# Side-chain swaps in a minibinder against baculoviral IAP repeat-containing protein 5

The target was baculoviral IAP repeat-containing protein 5 from Cnidaria, possibly a single domain of it.

Target sequence: MIEENNNLEFSMHMEKNRKATFVDWPYDDESCLCNSKNMAEAGFFRLKSENEPDLVKCFVCLKQLDGWEPEDDPWKEHKYHSSKCAFIKLNKKECDWTMDDFLKIEAERQKSRVRFHIEQQIEHYKQEAVKSREFIEKII

Starting minibinder, 69 residues: NLFNELVIFFANALIEYAENNGVDALSLLKMFSKDDLRDILFGESDDVSDEELDEFKEEAYQRIKAYQQ

A model of the two together, with the target as the first chain:
């Protein structure tokens, strides 16, 4: 699952590929701030999810967002929810990227993948440790 | 104790990722600063000193190195 998503997410380096994922996007009227063009420019691509039809993900920091409203500015929402994202910090149009910029973003993307994997493993462990501590405290 | 259990889980997570993706687990460990480790392992609570984070990272390194041999 994670490995299969890496190939898809690598292709999302290209803004055109991100925009192409917004087939039948609910907010694609140009009067909407969160239209597919602005979403792609902010680093988002759409995830297939029947339960969450507006679910998007940043290709670099891997942050997932939903619950969009027409007045939501994708860049501002991205910065608010993931202020440390290297894509947000770079703040350059794709046409202005140097090779060094691309390599740095790709390195940050891989770091995000590793961090996500670690956080899932550690979060599960922390939840089990909390349950054990709470159980002991109630018995004592 | 919890510190040692977290070292084990963290090192194993890096090893698993490294094997699944064909990369070196020690190189992955170097990607993470002490601030990263504090944020991942302990959240906003500052119960962990910089010295303890250095120990954590060194123990993770030794565990990964031993696995690779």
């Amino acid at each position: 699952m994670i490995e299969e998503n890496n190939n898809l997410e690598f292709s999302m380096h290209m803004e055109k590929n991100r925009k192409a994922t917004f087939v039948d996007w609910p907010y694609d009227d140009e009067s909407c701030l969160c239209n597919s063009k602005n979403m792609a420019e902010a680093g988002f691509f759409r995830l297939k999810s029947e339960n969450e039809p507006d679910l998007v993900k940043c290709f670099v920091c891997l942050k997932q967002l939903d619950g969009w409203e027409p007045e939501d500015d994708p860049w501002k929402e991205h910065k608010y929810h993931s202020s440390k994202c290297a894509f947000i910090k770079l703040n350059k149009k794709e046409c202005d990227w140097t090779m060094d910029d691309f390599l740095k973003i790709e390195a940050e993307r891989q770091k995000s993948r590793v961090r996500f994997h670690i956080e899932q493993q550690i979060e599960h462990y922390k939840q089990e440790a909390v349950k054990s501590r709470e159980f002991i405290e109630k018995i004592i | 104790n919890l510190f040692n259990e977290l070292v084990i889980f963290f090192a194993n997570a890096l090893i698993e990722y490294a094997e699944n993706n064909g990369v070196d687990a020690l190189s992955l460990l170097k990607m993470f600063s002490k601030d990263d480790l504090r944020d991942i392992l302990f959240g906003e609570s500052d119960d962990v000193s910089d010295e303890e984070l250095d120990e954590f990272k060194e123990e993770a390194y030794q565990r990964i190195k031993a696995y690779q041999q």

Every structure and every effect on binding described here was predicted by computer, not measured.

## Trial 1: N20K/V23S/D39E

The binder's N20, in helix 1, and V23, in the following loop, had no steady contact with the target. D39, in helix 3, only grazed the target's R115.

The binder with N20K/V23S/D39E was predicted to be a stronger hit than the starting design, and it became the best design so far. K20 and S23 made no lasting contacts, but E39 formed salt bridges with the target's K84 and R115, and the binder's L28 settled against target V114. An acid suits those basic neighbours, though with three swaps made together, none could be given the credit.

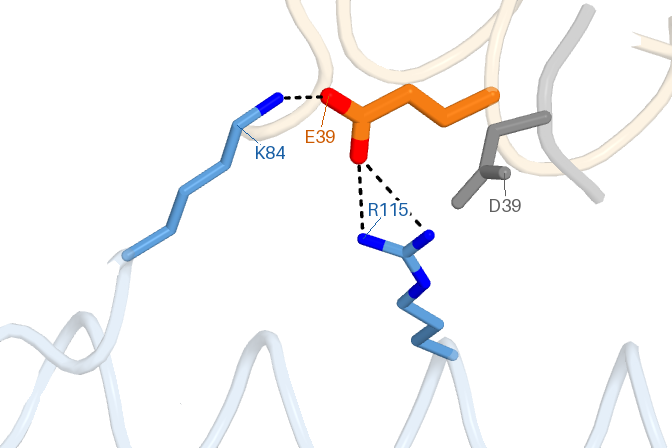
D39E beside target K84 and R115, with the old side chain in gray, the new one in orange and target residues in blue. The close-ups each come from a single predicted structure, whose polar contacts are dashed; the description keeps to bonds found in a majority of the models.

## Trial 2: E39K

This swap reversed the charge of the binder residue that paired with target K84 and R115.

Against the best design so far, E39K was predicted to be far worse, and it was dropped. The binder no longer had a reliable placement on the target. Lysine probably turned attraction into repulsion by putting a positive charge beside two others.

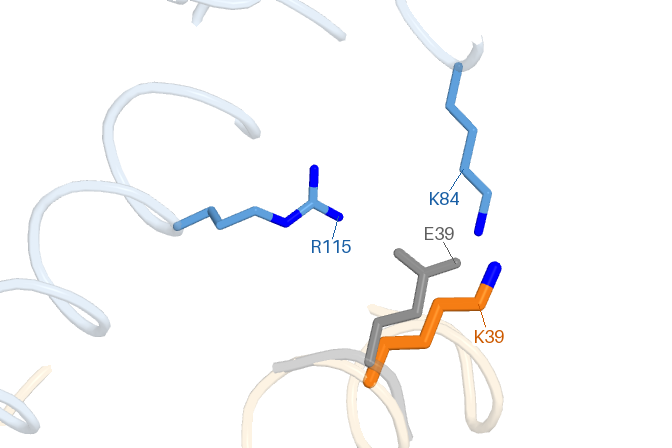
E39K with target K84 and R115.

## Trial 3: A13Y/M31D/D36Y

The binder's A13, in helix 1, made a backbone hydrogen bond with target H117. M31, in helix 2, lay against target Q110 and K111 and had a backbone hydrogen bond with the latter. D36, in helix 3, formed a salt bridge with that same lysine.

The predicted outcome was a large loss of affinity, and the swaps were discarded. No dependable complex emerged. Crowding at position 13, lost packing at 31 and the missing charge at 36 were all plausible causes that this trial could not separate.

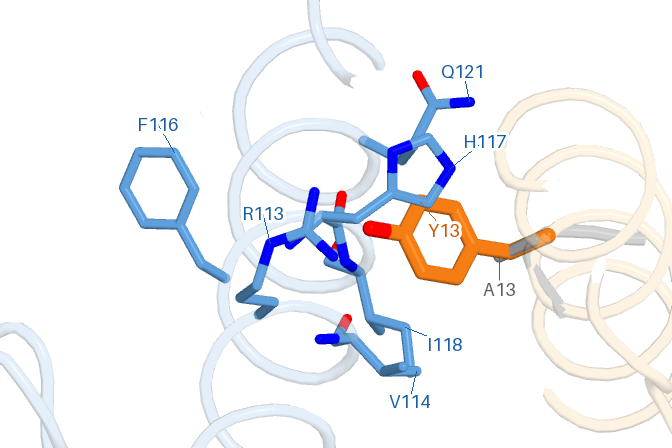
A13Y, laid onto the earlier design's pose, with target R113, V114, F116, H117, I118 and Q121.

## Trial 4: D36S

Here the binder's D36, the salt-bridge partner of target K111, was changed alone to a small, neutral serine.

The predicted effect on binding was strongly negative, so D36 stayed. The variant could not be placed on the target with confidence. Serine can form hydrogen bonds but cannot balance a lysine's charge, which suggested that this position needed an acid.

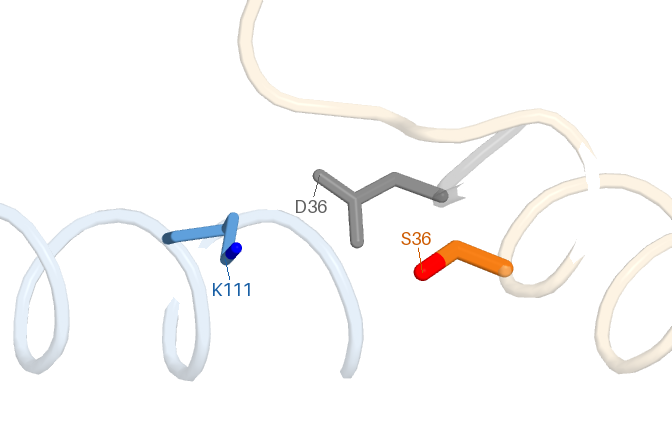
D36S with target K111.

## Trial 5: Y17K

The binder's Y17, in helix 1, rested against target R113, V114 and H117 and also hydrogen-bonded to R113.

The binder with Y17K was a far weaker predicted hit than the best design so far and was set aside. Its position on the target became uncertain. Lysine lacks the broad ring that covered this patch, and its charge may also have been unwelcome beside the target's arginine.

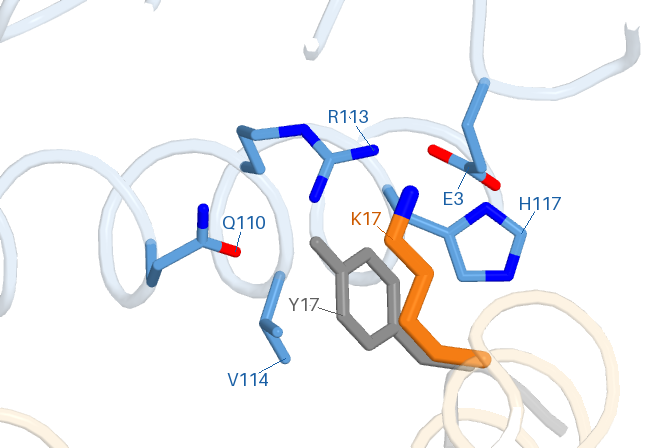
Y17K with target E3, Q110, R113, V114 and H117.

## Trial 6: F32V

The binder's F32, in the loop between helices 2 and 3, nestled against target K111, V114 and R115.

Compared with the best design so far, F32V came out far worse in the prediction, and F32 was retained. No convincing bound arrangement was found. Valine is hydrophobic too, but it was probably too short to reach across the target's V114 and the carbon stems of the neighbouring lysine and arginine.

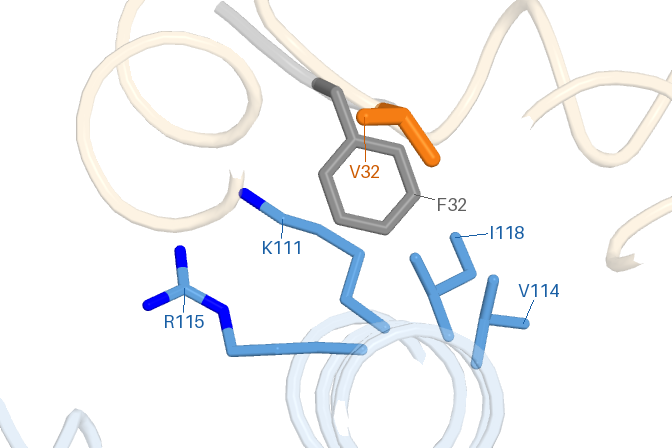
F32V with target K111, V114, R115 and I118.

## Trial 7: K57T

The binder's K57 sat in helix 4 and had no lasting contact with the target.

The prediction was essentially no change in affinity, and the swap was not carried forward. T57 did not engage the target either, so there was apparently little to gain or lose at this distance from the interface.

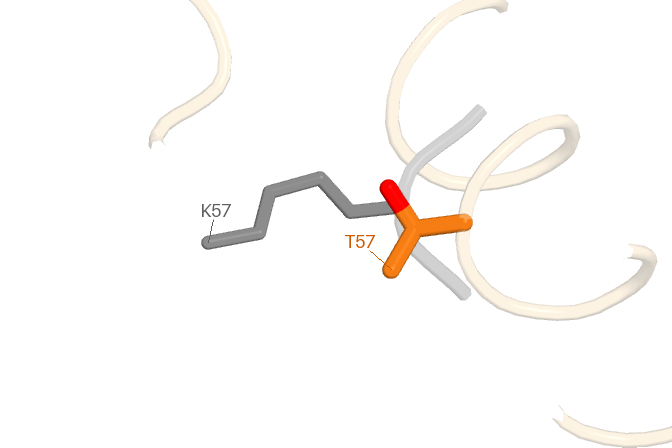
K57T, with no target residue close enough to be drawn.

## Trial 8: L41F

The binder's L41, in helix 3, just brushed the target's I122.

The modelled effect of L41F on binding was positive, and this variant became the best design so far. F41 packed against target I118. The larger ring likely filled space that leucine had left open, covering more of a hydrophobic stretch of the target helix.

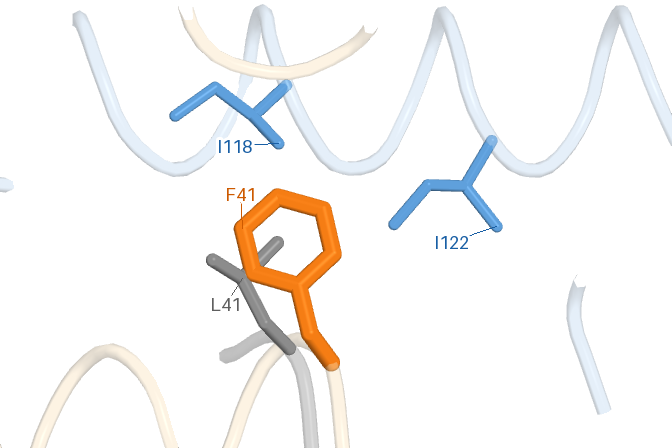
L41F with target I118 and I122.

## Trial 9: L2A/E5V/F32W

At this stage, the binder's L2 and E5, near the start of helix 1, made no steady target contacts. F32 lay against target K111, V114, R115 and I118.

The binder with L2A/E5V/F32W was predicted to be a much weaker hit than the best design so far, and all three swaps were dropped. A2 and V5 remained out of steady contact, while W32 kept V114, R115 and I118 but lost K111. The bulkier ring may have fitted poorly, although the helix 1 swaps could also have contributed.

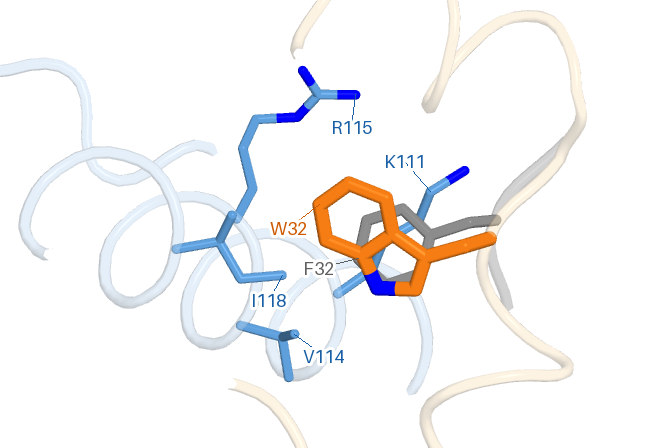
F32W with target K111, V114, R115 and I118.

## Trial 10: A13S

This swap added a hydroxyl to the binder's A13, whose backbone hydrogen-bonded with target H117.

Relative to the best design so far, A13S was predicted to be about equivalent, and alanine stayed. S13 only skimmed target H117, I118 and Q121, and the backbone hydrogen bond was no longer seen. Serine was presumably small enough to fit without offering anything extra.

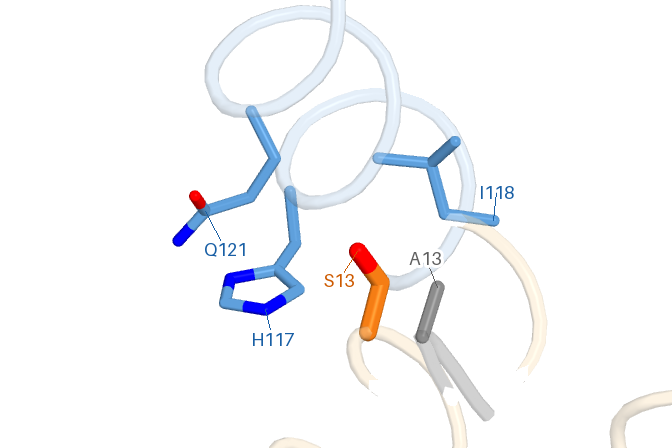
A13S with target H117, I118 and Q121.

## Trial 11: Y17E/M31V/F32Y

All three binder positions touched the target helix. Y17 covered target R113, V114 and H117, with a hydrogen bond to R113. M31 met target Q110 and K111, with a backbone hydrogen bond to K111, and F32 spanned target K111, V114, R115 and I118.

The computed outcome was a steep loss of affinity, so none of the swaps was kept. The complex was too uncertain to read contacts from. Glutamate might have paired with the target's R113, but it removed a ring, while valine shortened position 31 and tyrosine added a polar group at 32. Any of these could have been responsible.

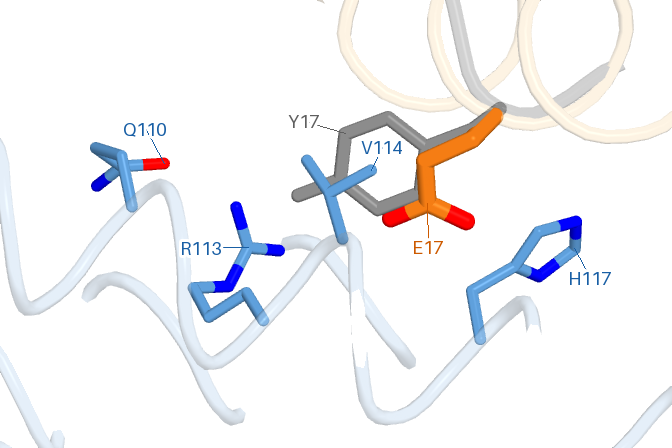
Y17E, laid onto the earlier design's pose, with target Q110, R113, V114 and H117.

## Trial 12: F9Y

The binder's F9, in helix 1, leaned on target Q121, I122 and Y125.

The predicted effect of F9Y on binding was roughly neutral, and it was not adopted. Y9 held on to Y125 alone, while the binder's A13 and L14 gained packing against target I118. Those gains and losses may have cancelled out.

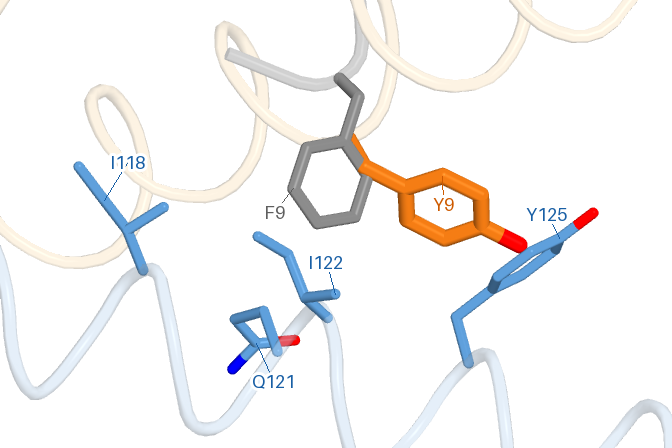
F9Y with target I118, Q121, I122 and Y125.

## Trial 13: E16D

The binder's E16, in helix 1, lay against target H117 and hydrogen-bonded to target Q121.

The binder with E16D was a predicted hit comparable to the best design so far, which stayed unchanged. D16 hydrogen-bonded to H117 instead, and the binder's A13 lost its backbone bond to that histidine. The shorter acid seemed to trade one workable polar arrangement for another.

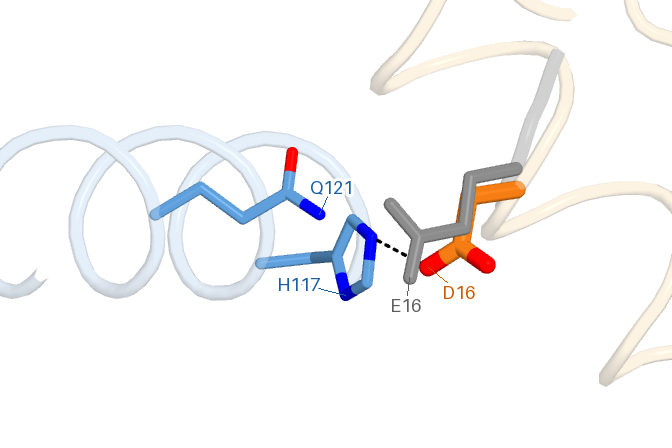
E16D with target H117 and Q121.

## Trial 14: E16F

The same binder glutamate, in contact with target H117 and Q121, was next replaced with an aromatic ring.

Set against the best design so far, E16F was predicted to be much worse and was discarded. No trustworthy pose remained. Since either acid had been acceptable, the site probably favored a polar or negative group, or simply lacked room for a rigid ring.

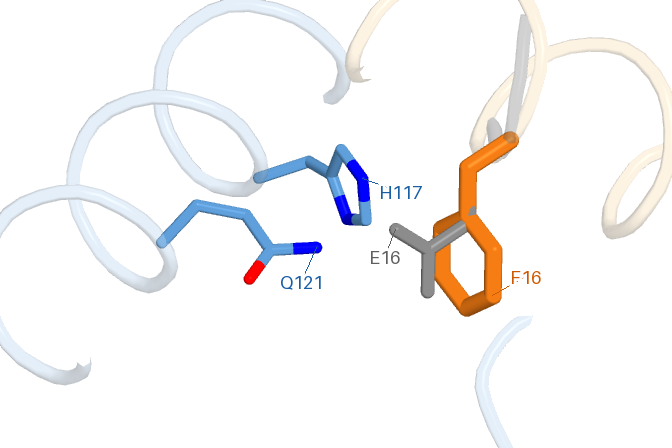
E16F, laid onto the earlier design's pose, with target H117 and Q121.

## Trial 15: E39D

This swap returned the binder's E39, which bridged target K84 and R115, to the original aspartate.

The predicted outcome was no real change in affinity, and E39 was kept. D39 paired with R115 but not K84, and the backbone bond between binder A13 and target H117 disappeared. Taken with E39K, this suggested that charge mattered more than reach. It also cautioned against crediting the first trial's gain to D39E alone.

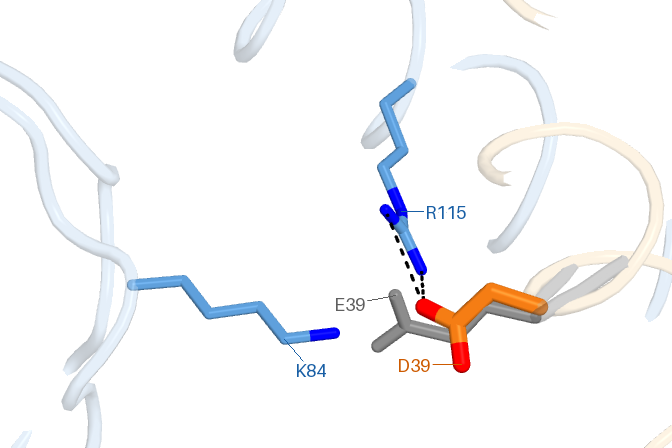
E39D with target K84 and R115.

## Trial 16: D36E

The binder's D36, paired with target K111, was lengthened by one carbon.

The computed effect on binding was about neutral, so D36 remained. E36 preserved the salt bridge and also packed along K111, while the binder's F32 lost touch with target I118. Alongside D36S, this pointed to a need for negative charge, with some freedom in length.

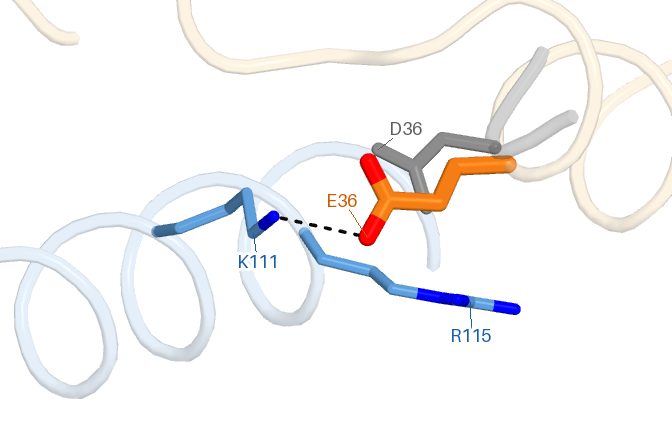
D36E with target K111 and R115.

## Trial 17: M31D

The binder's M31 rested on target Q110 and K111 and made a backbone hydrogen bond with K111. This time it was swapped on its own.

The binder with M31D was predicted to be a far weaker hit than the best design so far and was not kept. D31 hardly reached K111, and the neighbouring binder residue F32 lost its packing on target R115. Despite the nearby lysine, an acid apparently could not replace methionine's long, nonpolar chain. This swap alone might therefore have accounted for the loss in trial 3.

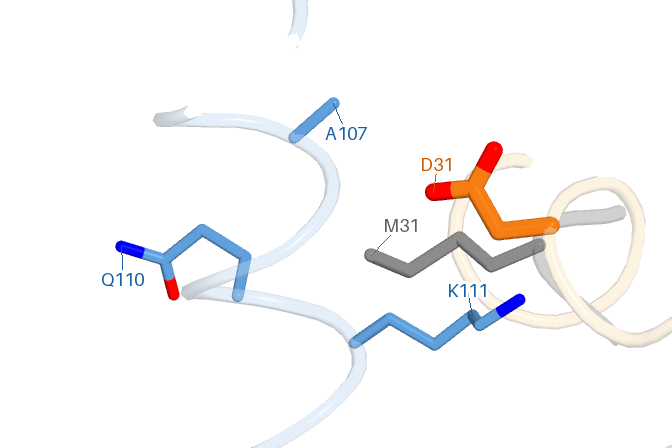
M31D with target A107, Q110 and K111.

## Trial 18: F9V

The binder's F9, packed against target Q121, I122 and Y125, was replaced with a smaller, branched side chain.

Against the best design so far, F9V was predicted to be better, and it was carried forward. V9 kept the same partners. The binder's L2 and E5 now packed on target Y125 and its A13 on target I118, although its E16 lost the hydrogen bond to target Q121. Removing the ring may have let helix 1 sit more snugly along the target.

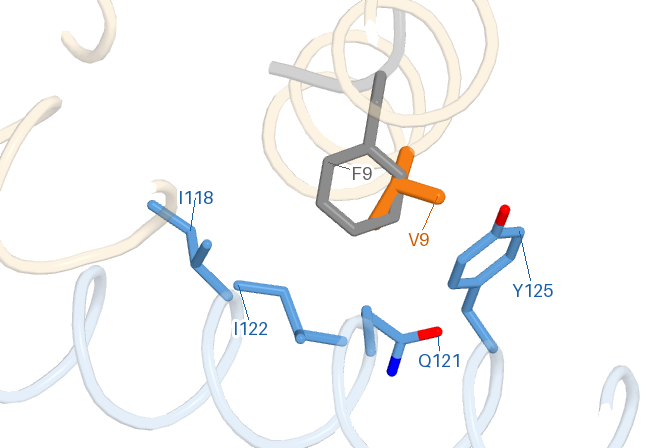
F9V with target I118, Q121, I122 and Y125.

## The resulting design

The best design overall carried F9V/N20K/V23S/D39E/L41F. It was predicted to bind far better than the starting design, with a confidently modelled interface.

Final sequence: NLFNELVIVFANALIEYAEKNGSDALSLLKMFSKDDLREIFFGESDDVSDEELDEFKEEAYQRIKAYQQ

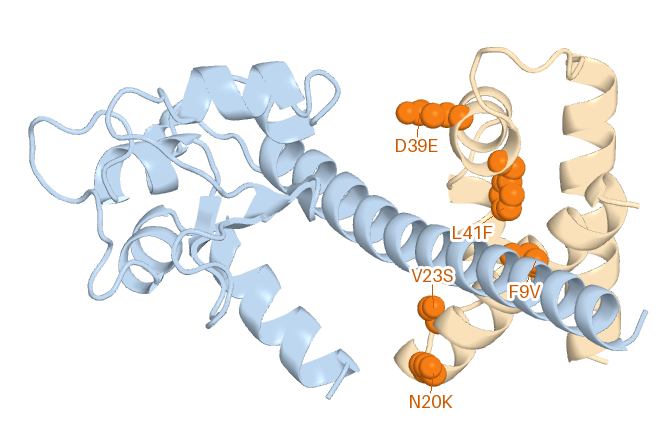
The whole final complex, with the target in pale blue, the binder in pale orange and the side chains that differ from the start as orange spheres.

## What this target wants from a binder

The predictions favored hydrophobic cover along the target helix at V114, I118, I122 and Y125, with size matched to each site. On the binder, that meant phenylalanine at 32 and 41, and compact valine rather than a ring at 9. Y17 supplied both a ring and a hydrogen bond to target R113, while M31 provided a long nonpolar chain against target K111. Position 13 accepted alanine or serine. Binder L2, E5, L6, F10, L14, N21 and I40 also touched the target in the final model, but were never tested individually.

The predictions also favored acids at binder position 36, facing target K111, at 39, facing target R115 and K84, and at 16, beside target H117. Aspartate and glutamate did about equally well at each.

The changes to avoid, judging by the large predicted losses from single swaps, were removing the charge at 36, reversing it at 39, placing phenylalanine at 16, and giving up the broad packing of Y17, M31 or F32 for a charged or much smaller side chain.